A methionine on a helix of the target, a bacterial cytidyltransferase-like domain-containing protein, sits at the centre of the site studied here. The starting binder is a nanobody that surrounds this side chain with residues from its framework and binding loops.

Target sequence: MAKALVFGTFDVLHEGHKFFLTKAKELADELIAVVALDEYVEMIKKKKPVEDQYQRMENVRKTGIANEVVLSDKEIGTYIIVKEKNPDVIAFGYDQSELAEDFINWIKDNNLNIKTAVIDPFHPEQYKSSLLSK

Starting nanobody: QVQLQESGGGLVEAGGSLRLSCLGSGLTSALDVVGWFRQAPGKEREFVASIILHKGTTNYADSVKGRFTISRDNAKNTVYLQMSSLKPEDTAVYYCAGALNFFSMVWGQGTQVTVSS

Backbone model:
């Protein structure tokens, strides 16, 4: 059975997250969602995520879209989780281009046969009159 | 493989200063961000400061803003945490952490900082 894998923070889960998960699930029979550690989010964004990593995992599980939800690995080479799960495709959001480039290089350096996909953004033409009032 | 080693911890009086070092070895060019966390006995590990290496952007916890400075010495593969105006509540084990490829983390072993009143 084909497996897809995605990475994300999934903080305060919203329709954009659900769209991303749904589109990733369409690439395969099973979807694995890897949730970022709290410490990673803090280092990038100055602040703790609104919900801790375990709540963020539970929120993803509750969508019923992903077949498996796991935390990102604290050990060197988080791509250990990729080797362990052995996905057929890894899907990236349009805003994850640096991660996608790094993964593609890693695949090449390790002679692996894992496909990549980029998922388009959710609702690019959102109606927000307050933002357009000027 | 990337390894991180902290140094510079010790005992210092309140109001004093201390400089922590985080020395990287191995494929340190793969690090995207380096930061410091601390953990006092019986408490959860908390974020202290970080530096996004390719941009030089720094982030600080509110509790240390204005007192601590994170910086990098490119020639030495070292990230520093300069701590000033130290308080007893800064007493903790300080851990250096690095992120590789966004979601990969590497941690040092920690260095003890004790601030006496």
């Amino acid at each position: 059975m084909a497996k897809a894998l995605v990475f994300g923070t999934f903080d305060v889960l919203h329709e954009g997250h659900k769209f991303f998960l749904t589109k990733a699930k369409e690439l395969a029979d099973e979807l694995i969602a890897v949730v970022a550690l709290d410490e990673y989010v803090e280092m990038i964004k100055k602040k703790k995520p609104v919900e801790d990593q375990y709540q963020r995992m539970e929120n993803v599980r509750k969508t019923g879209i992903a077949n498996e939800v796991v935390l990102s690995d604290k050990e060197i080479g988080t791509y250990i989780i990729v080797k362990e799960k052995n996905p057929d495709v890894i899907a990236f959001g349009y805003d994850q281009s640096e991660l996608a480039e790094d993964f593609i290089n890693w695949i090449k350096d390790n002679n692996l046969n894992i496909k990549t996909a980029v998922i388009d953004p959710f609702h690019p033409e959102q109606y927000k009159s307050s933002l357009l009032s000027k | 493989q990337v390894q991180l080693q902290e140094s510079g911890g010790g005992l210092v009086e309140a109001g004093g200063s201390l400089r922590l070092s985080c020395l990287g070895s191995g494929l340190t060019s793969a690090l995207d961000v380096v930061g410091w966390f601390r953990q006092a006995p019986g408490k959860e590990r908390e974020f202290v400061a970080s530096i996004i290496l390719h941009k030089g952007t720094t982030n600080y916890a509110d509790s240390v803003k204005g007192r601590f400075t994170i910086s990098r010495d490119n020639a030495k593969n070292t990230v520093y945490l300069q701590m000033s105006s130290l308080k007893p509540e800064d007493t903790a084990v300080y851990y250096c952490a690095g992120a590789l490829n966004f979601f990969s983390m590497v941690w040092g072993q920690g260095t003890q900082v004790t601030v006496s009143s």

Numbering runs sequentially along each chain, with no antibody numbering scheme. The methionine is target M43, and it shares its helix with E39, Y40 and I44. Nearby, the nanobody's third binding loop, CDR3, reaches the target's strand residues F7 and G8, the loop carrying Y79, and a helix bearing L99 and D102. All replacements are in the nanobody. Every structure here is a model, and every verdict on binding is a prediction drawn from it, not a measurement.

## Step 1: positions 30, 33 and 102

What does A30->S + V33->A + F102->P do to the starting design?

Prediction: computed binding goes up, and all three replacements are kept. In CDR3, proline lies against target Y40 and L99 as phenylalanine did, and may stiffen the loop. In CDR1, residue 30 makes no lasting contact either way, while alanine 33 only grazes target M43 and I44, where valine packed. Binder I52 now meets target I44, and binder S104 hydrogen-bonds to the target's Y79 backbone. No single replacement can take the credit.

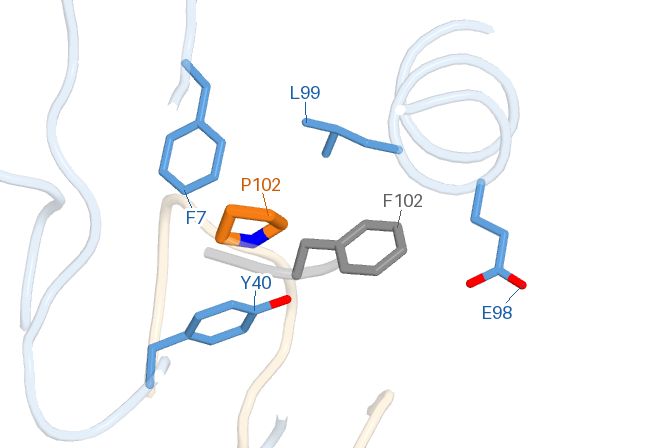
F102->P beside target F7, Y40, E98 and L99, with the old side chain gray, the new one orange and target residues blue. Each close-up shows one of several predicted models, with close polar atoms joined by dashes; the text follows the consensus of the predictions, so the two can differ.

## Step 2: position 105

How does M105->L, in CDR3, compare with the best design so far?

Prediction: the modelled interface improves, so leucine stays. Methionine touched target E39, Y40 and M43; leucine trades M43 for L37. Its compact, branched shape may suit this largely nonpolar patch. Elsewhere, binder N101 gains hydrogen bonds to target Y79 and D102, and binder K55 forms a salt bridge with target E98, although binder P102 and S104 lose the contacts described in step 1.

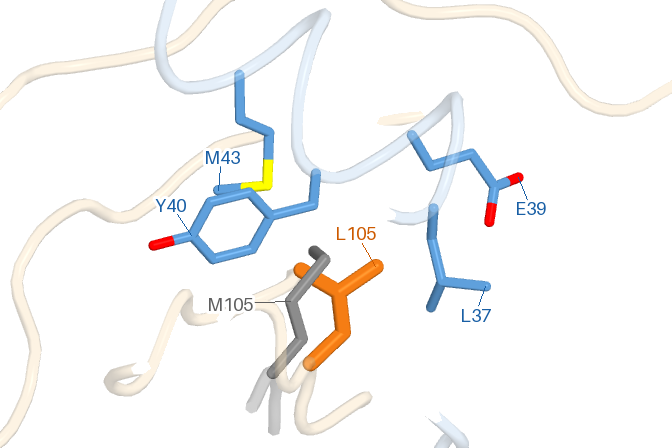
M105->L with target L37, E39, Y40 and M43.

## Step 3: positions 101 and 103

What follows from N101->L + F103->Y, both in CDR3?

Prediction: the pair is disfavored by the calculation and dropped. Leucine still packs near target Y79 and L99, but loses asparagine's hydrogen bond to D102 and the backbone pairing with Y79. Tyrosine keeps phenylalanine's place against target F7, G8, A36 and Y40, yet no longer reaches V34 or V35. Its hydroxyl may suit that nonpolar pocket poorly, but either replacement could be responsible.

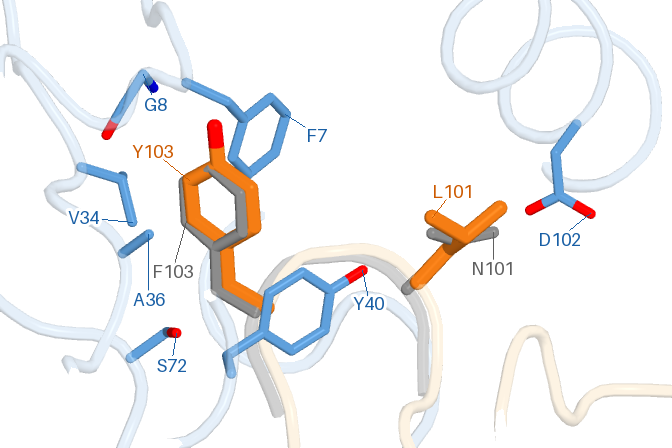
F103->Y and N101->L among target F7, G8, V34, A36, Y40, S72 and D102.

## Step 4: position 54

Does H54->R, in CDR2, make a difference?

Prediction: computed binding stays about level, and histidine is retained. Histidine has no stable partner on the target, whereas arginine forms a salt bridge with target D102. The attraction may be offset by the cost of immobilizing a long side chain and stripping away its water.

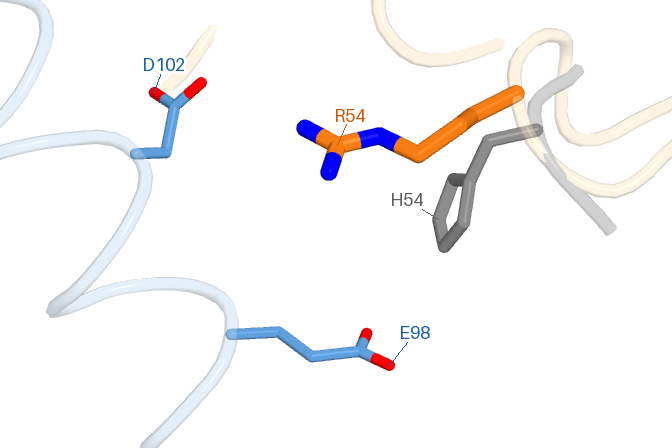
H54->R near target E98 and D102.

## Step 5: position 105

What happens with L105->A?

Prediction: computed binding goes down, so leucine remains. Alanine touches target E39 but cannot reach L37 or Y40. Neighboring CDR3 residues also lose contact with target G77, L99 and V35. New contacts elsewhere, including a hydrogen bond from binder D32 to target Y40, apparently do not repay the missing nonpolar bulk.

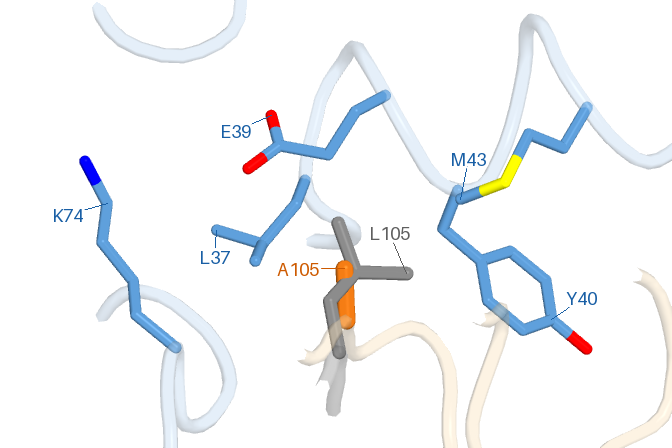
L105->A with target L37, E39, Y40, M43 and K74.

## Step 6: position 104

How does the design respond to S104->F, in CDR3?

Prediction: the modelled interface deteriorates sharply, and serine is kept. Serine only brushes target Y40 and the loop from S72 to G77. Phenylalanine packs against target F7 and Y79, but binder N101 loses its backbone pairing with Y79, binder L100 leaves target G77, and the salt bridge from binder K55 breaks. The ring probably makes room for itself by displacing CDR3.

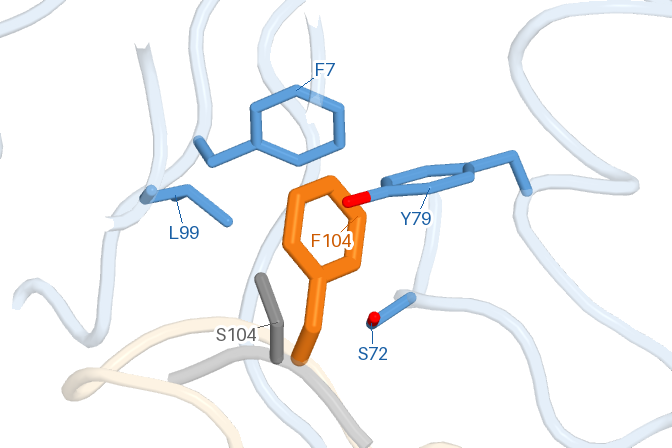
S104->F with target F7, S72, Y79 and L99, the old binder laid onto the new pose.

## Step 7: position 101

What is the effect of N101->M alone?

Prediction: it is disfavored by the calculation and set aside. Methionine packs on target L99 and D102, and its backbone bonds to target T78 instead of Y79. It cannot reproduce the amide's hydrogen bond to D102, and binder F103 loses some packing too. As in step 3, a nonpolar side chain seems a poor substitute for asparagine.

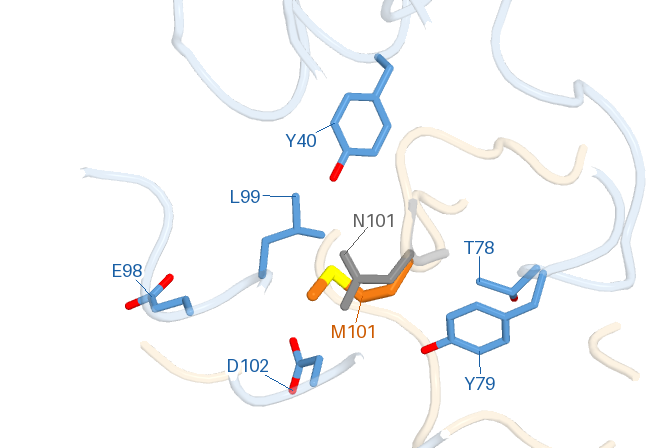
N101->M among target Y40, T78, Y79, E98, L99 and D102.

## Step 8: position 105

Where does L105->W lead?

Prediction: computed binding goes down steeply, and tryptophan is discarded. The model cannot place this variant on the target with confidence, so there are no new contacts to interpret. The space leucine fills beside target L37, E39 and Y40 may simply be too small for an indole ring.

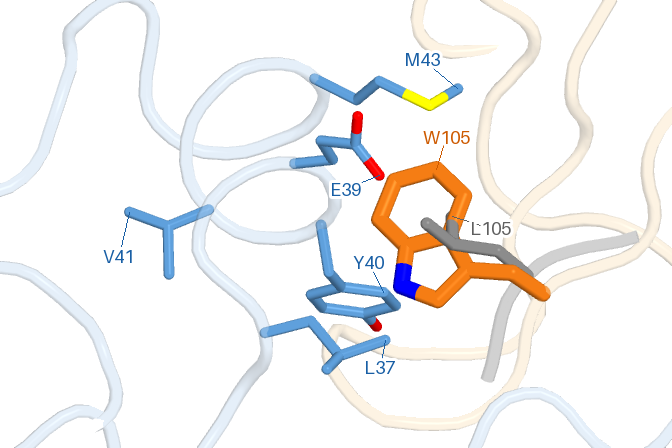
L105->W with target L37, E39, Y40, V41 and M43, the variant laid onto the earlier design's pose.

## Step 9: positions 99, 100 and 102

What comes of A99->G + L100->Y + P102->V, all in CDR3?

Prediction: the set is strongly disfavored by the calculation, and none of it is kept. Glycine gives up alanine's packing on target Y40, while tyrosine meets target G77 as leucine did. Proline had settled against target F7 and Y79; valine instead packs on and bonds to Y40. Binder N101 again loses its backbone pairing with target Y79. Adding glycine and removing proline may loosen the loop, though the effects cannot be separated.

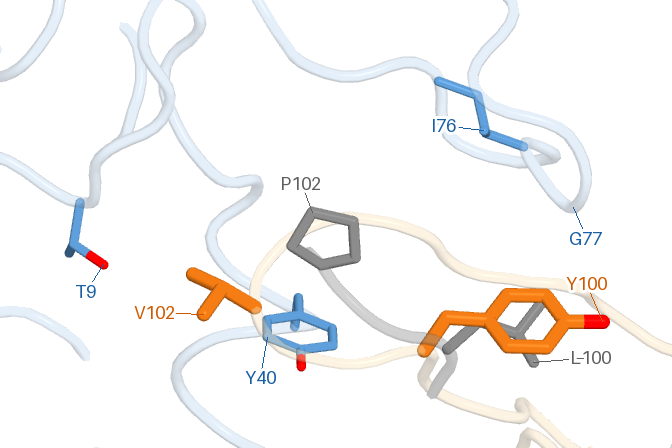
P102->V and L100->Y with target T9, Y40, I76 and G77, the old binder laid onto the new pose.

## Step 10: positions 55, 101 and 102

How does K55->D + N101->P + P102->S fare?

Prediction: the modelled interface deteriorates, leaving the best design so far unchanged. In CDR2, aspartate forfeits lysine's salt bridge with target E98. Proline 101, which has no backbone NH or side-chain amide, loses the hydrogen bonds to target Y79 and D102. Serine 102 keeps target Y79 but loses F7. Any of these could contribute.

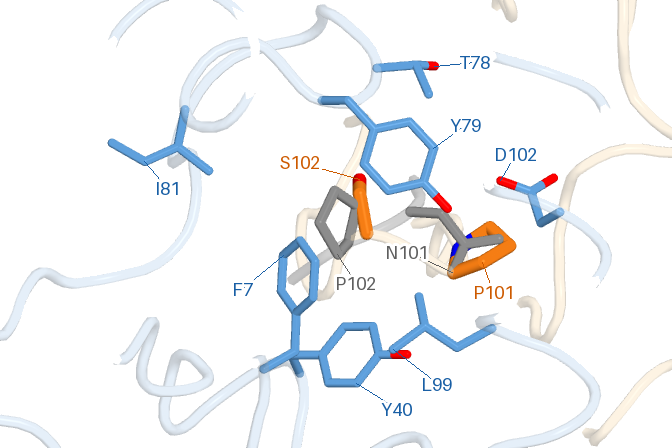
N101->P and P102->S among target F7, Y40, T78, Y79, I81, L99 and D102.

## Step 11: position 104

What does S104->G do?

Prediction: computed binding goes down, and serine stays. Glycine, like serine, only skims the target, yet the same contacts from binder K55, L100 and N101 disappear as in step 6. With both a larger and a smaller residue disfavored, serine may matter mainly for holding the loop's shape.

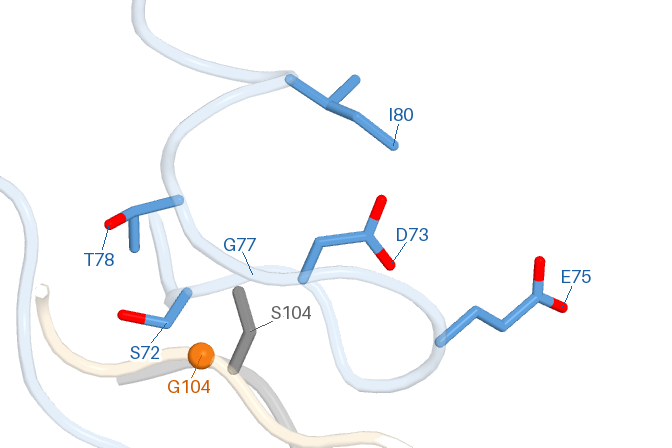
S104->G beside target S72, D73, E75, G77, T78 and I80.

## Step 12: position 105

Does L105->I change the picture?

Prediction: isoleucine is favored by the calculation and joins the best design so far. It keeps leucine's contacts with target L37, E39 and Y40 and adds M43. Binder P102 regains target L99, although binder K55 loses its salt bridge and N101 some packing. The isomers are the same size, so branching nearer the backbone probably fits this patch better.

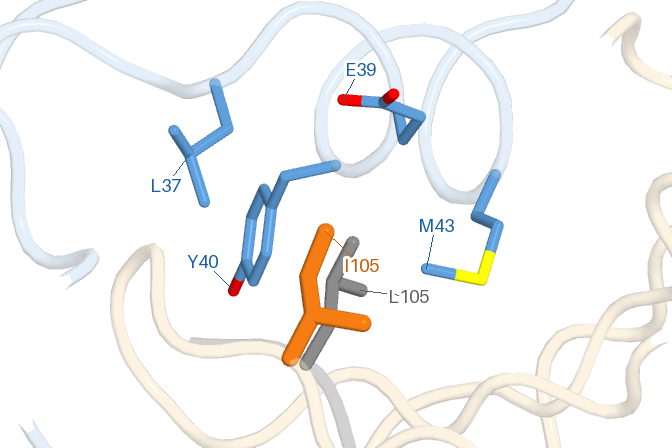
L105->I with target L37, E39, Y40 and M43.

## Step 13: position 54

What does H54->R do now that position 105 is isoleucine?

Prediction: computed binding goes down sharply, so histidine remains. Where histidine had no lasting contact, arginine only grazes target E98, E101 and D102, without a salt bridge. CDR3 loses packing on target L99, V35 and M43. The contacts do not explain the size of the drop, but compared with step 4 it shows that a replacement's predicted effect can depend on the surrounding design.

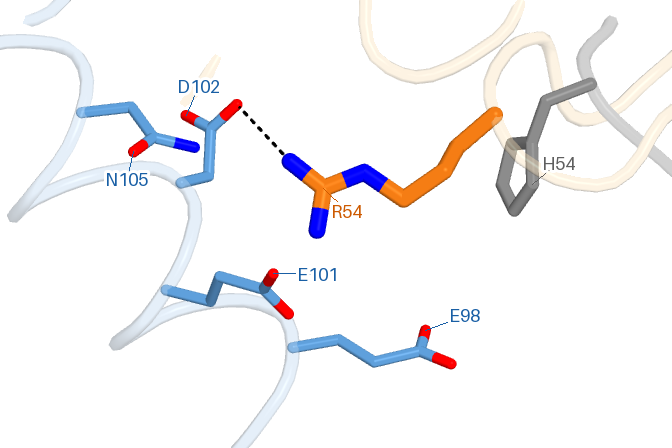
H54->R near target E98, E101, D102 and N105.

## Step 14: positions 53 and 99

What results from L53->W + A99->V?

Prediction: the modelled interface improves, and both replacements are carried forward. In CDR2, neither leucine nor tryptophan holds a contact with the target. Valine keeps alanine's contact with target Y40 and also reaches M43, which binder I105 releases. Binder S30 gains a hydrogen bond to target D102, and the bridge from binder K55 to target E98 returns. Valine's extra packing is a plausible cause, but an indirect effect of tryptophan cannot be excluded.

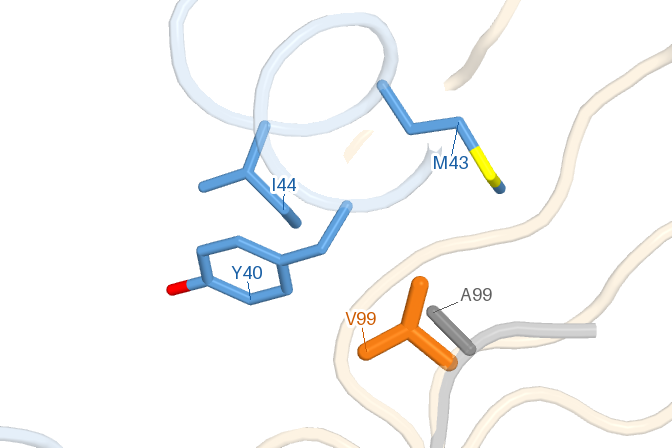
A99->V with target Y40, M43 and I44.

## Step 15: position 32

How is D32->Y, in CDR1, received?

Prediction: it is heavily disfavored by the calculation and dropped. Tyrosine keeps aspartate's contact with target I44 and extends to target D102. However, binder S30 loses its hydrogen bond to D102, and binder N101 and P102 lose their backbone pairing and packing, respectively, with target Y79. The ring may crowd its neighbors out of position.

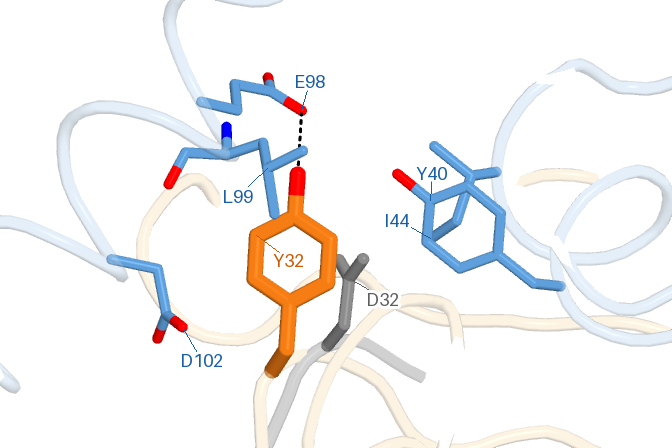
D32->Y among target Y40, I44, E98, L99 and D102.

## Step 16: positions 30 and 106

What happens with S30->P + V106->T?

Prediction: the modelled interface deteriorates greatly, and neither is kept. Proline lacks serine's hydroxyl and loses the hydrogen bond to target D102. Threonine still meets target I76, but brings a polar group to a nonpolar partner that valine matched. Binder N101 also loses its backbone pairing with target Y79. The two replacements cannot be judged separately.

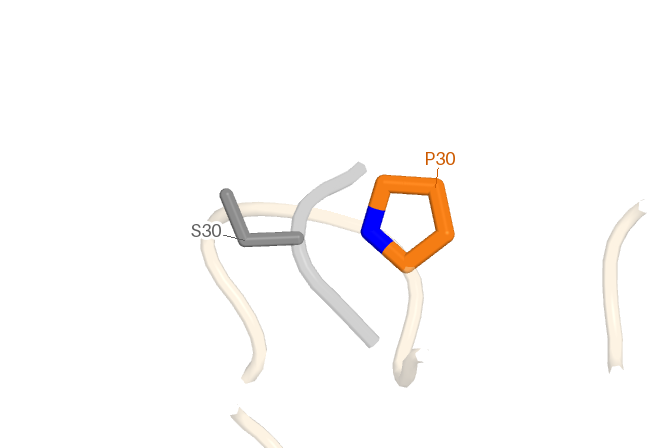
S30->P, with the old binder laid onto the new pose and no target residue close enough to draw.

## What the predictions favor

The best design overall comes from step 14 and carries A30->S + V33->A + L53->W + A99->V + F102->P + M105->I. Its computed binding is far above the start's, and its interface is modelled with confidence.

Final nanobody: QVQLQESGGGLVEAGGSLRLSCLGSGLTSSLDAVGWFRQAPGKEREFVASIIWHKGTTNYADSVKGRFTISRDNAKNTVYLQMSSLKPEDTAVYYCAGVLNPFSIVWGQGTQVTVSS

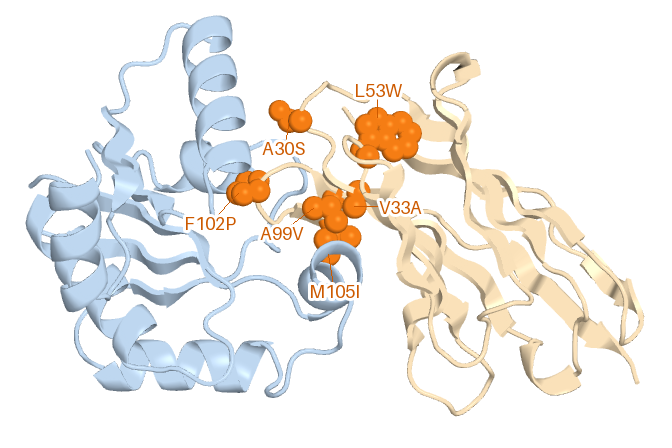
The whole final complex, with the target pale blue, the binder pale orange and the side chains that differ from the start as orange spheres.

The predictions favor nonpolar cover for target Y40 and M43, supplied by binder F37, F47, A97, V99 and I105. Position 105 does best with a medium, branched side chain: isoleucine over leucine, and leucine over methionine, alanine or tryptophan. Binder F103 fills the pocket by target F7, G8 and V34 to A36, with P102 alongside, though the tyrosine and other alternatives at these two positions are tried only in combinations.

At the polar edge, the calculation favors asparagine at binder 101, bonded to target D102 and the Y79 backbone, and serine at 104, which finally bonds to the target's G77 backbone. Binder S30 and K55 add polar links to the target's acidic helix.

The changes to avoid are aromatic bulk at binder 32, 104 or 105, glycine at 104, nonpolar replacements at 101 and arginine at 54. A new contact seems worth little if it disturbs CDR3, and every variant that loses the backbone pairing with target Y79 is predicted to bind less well.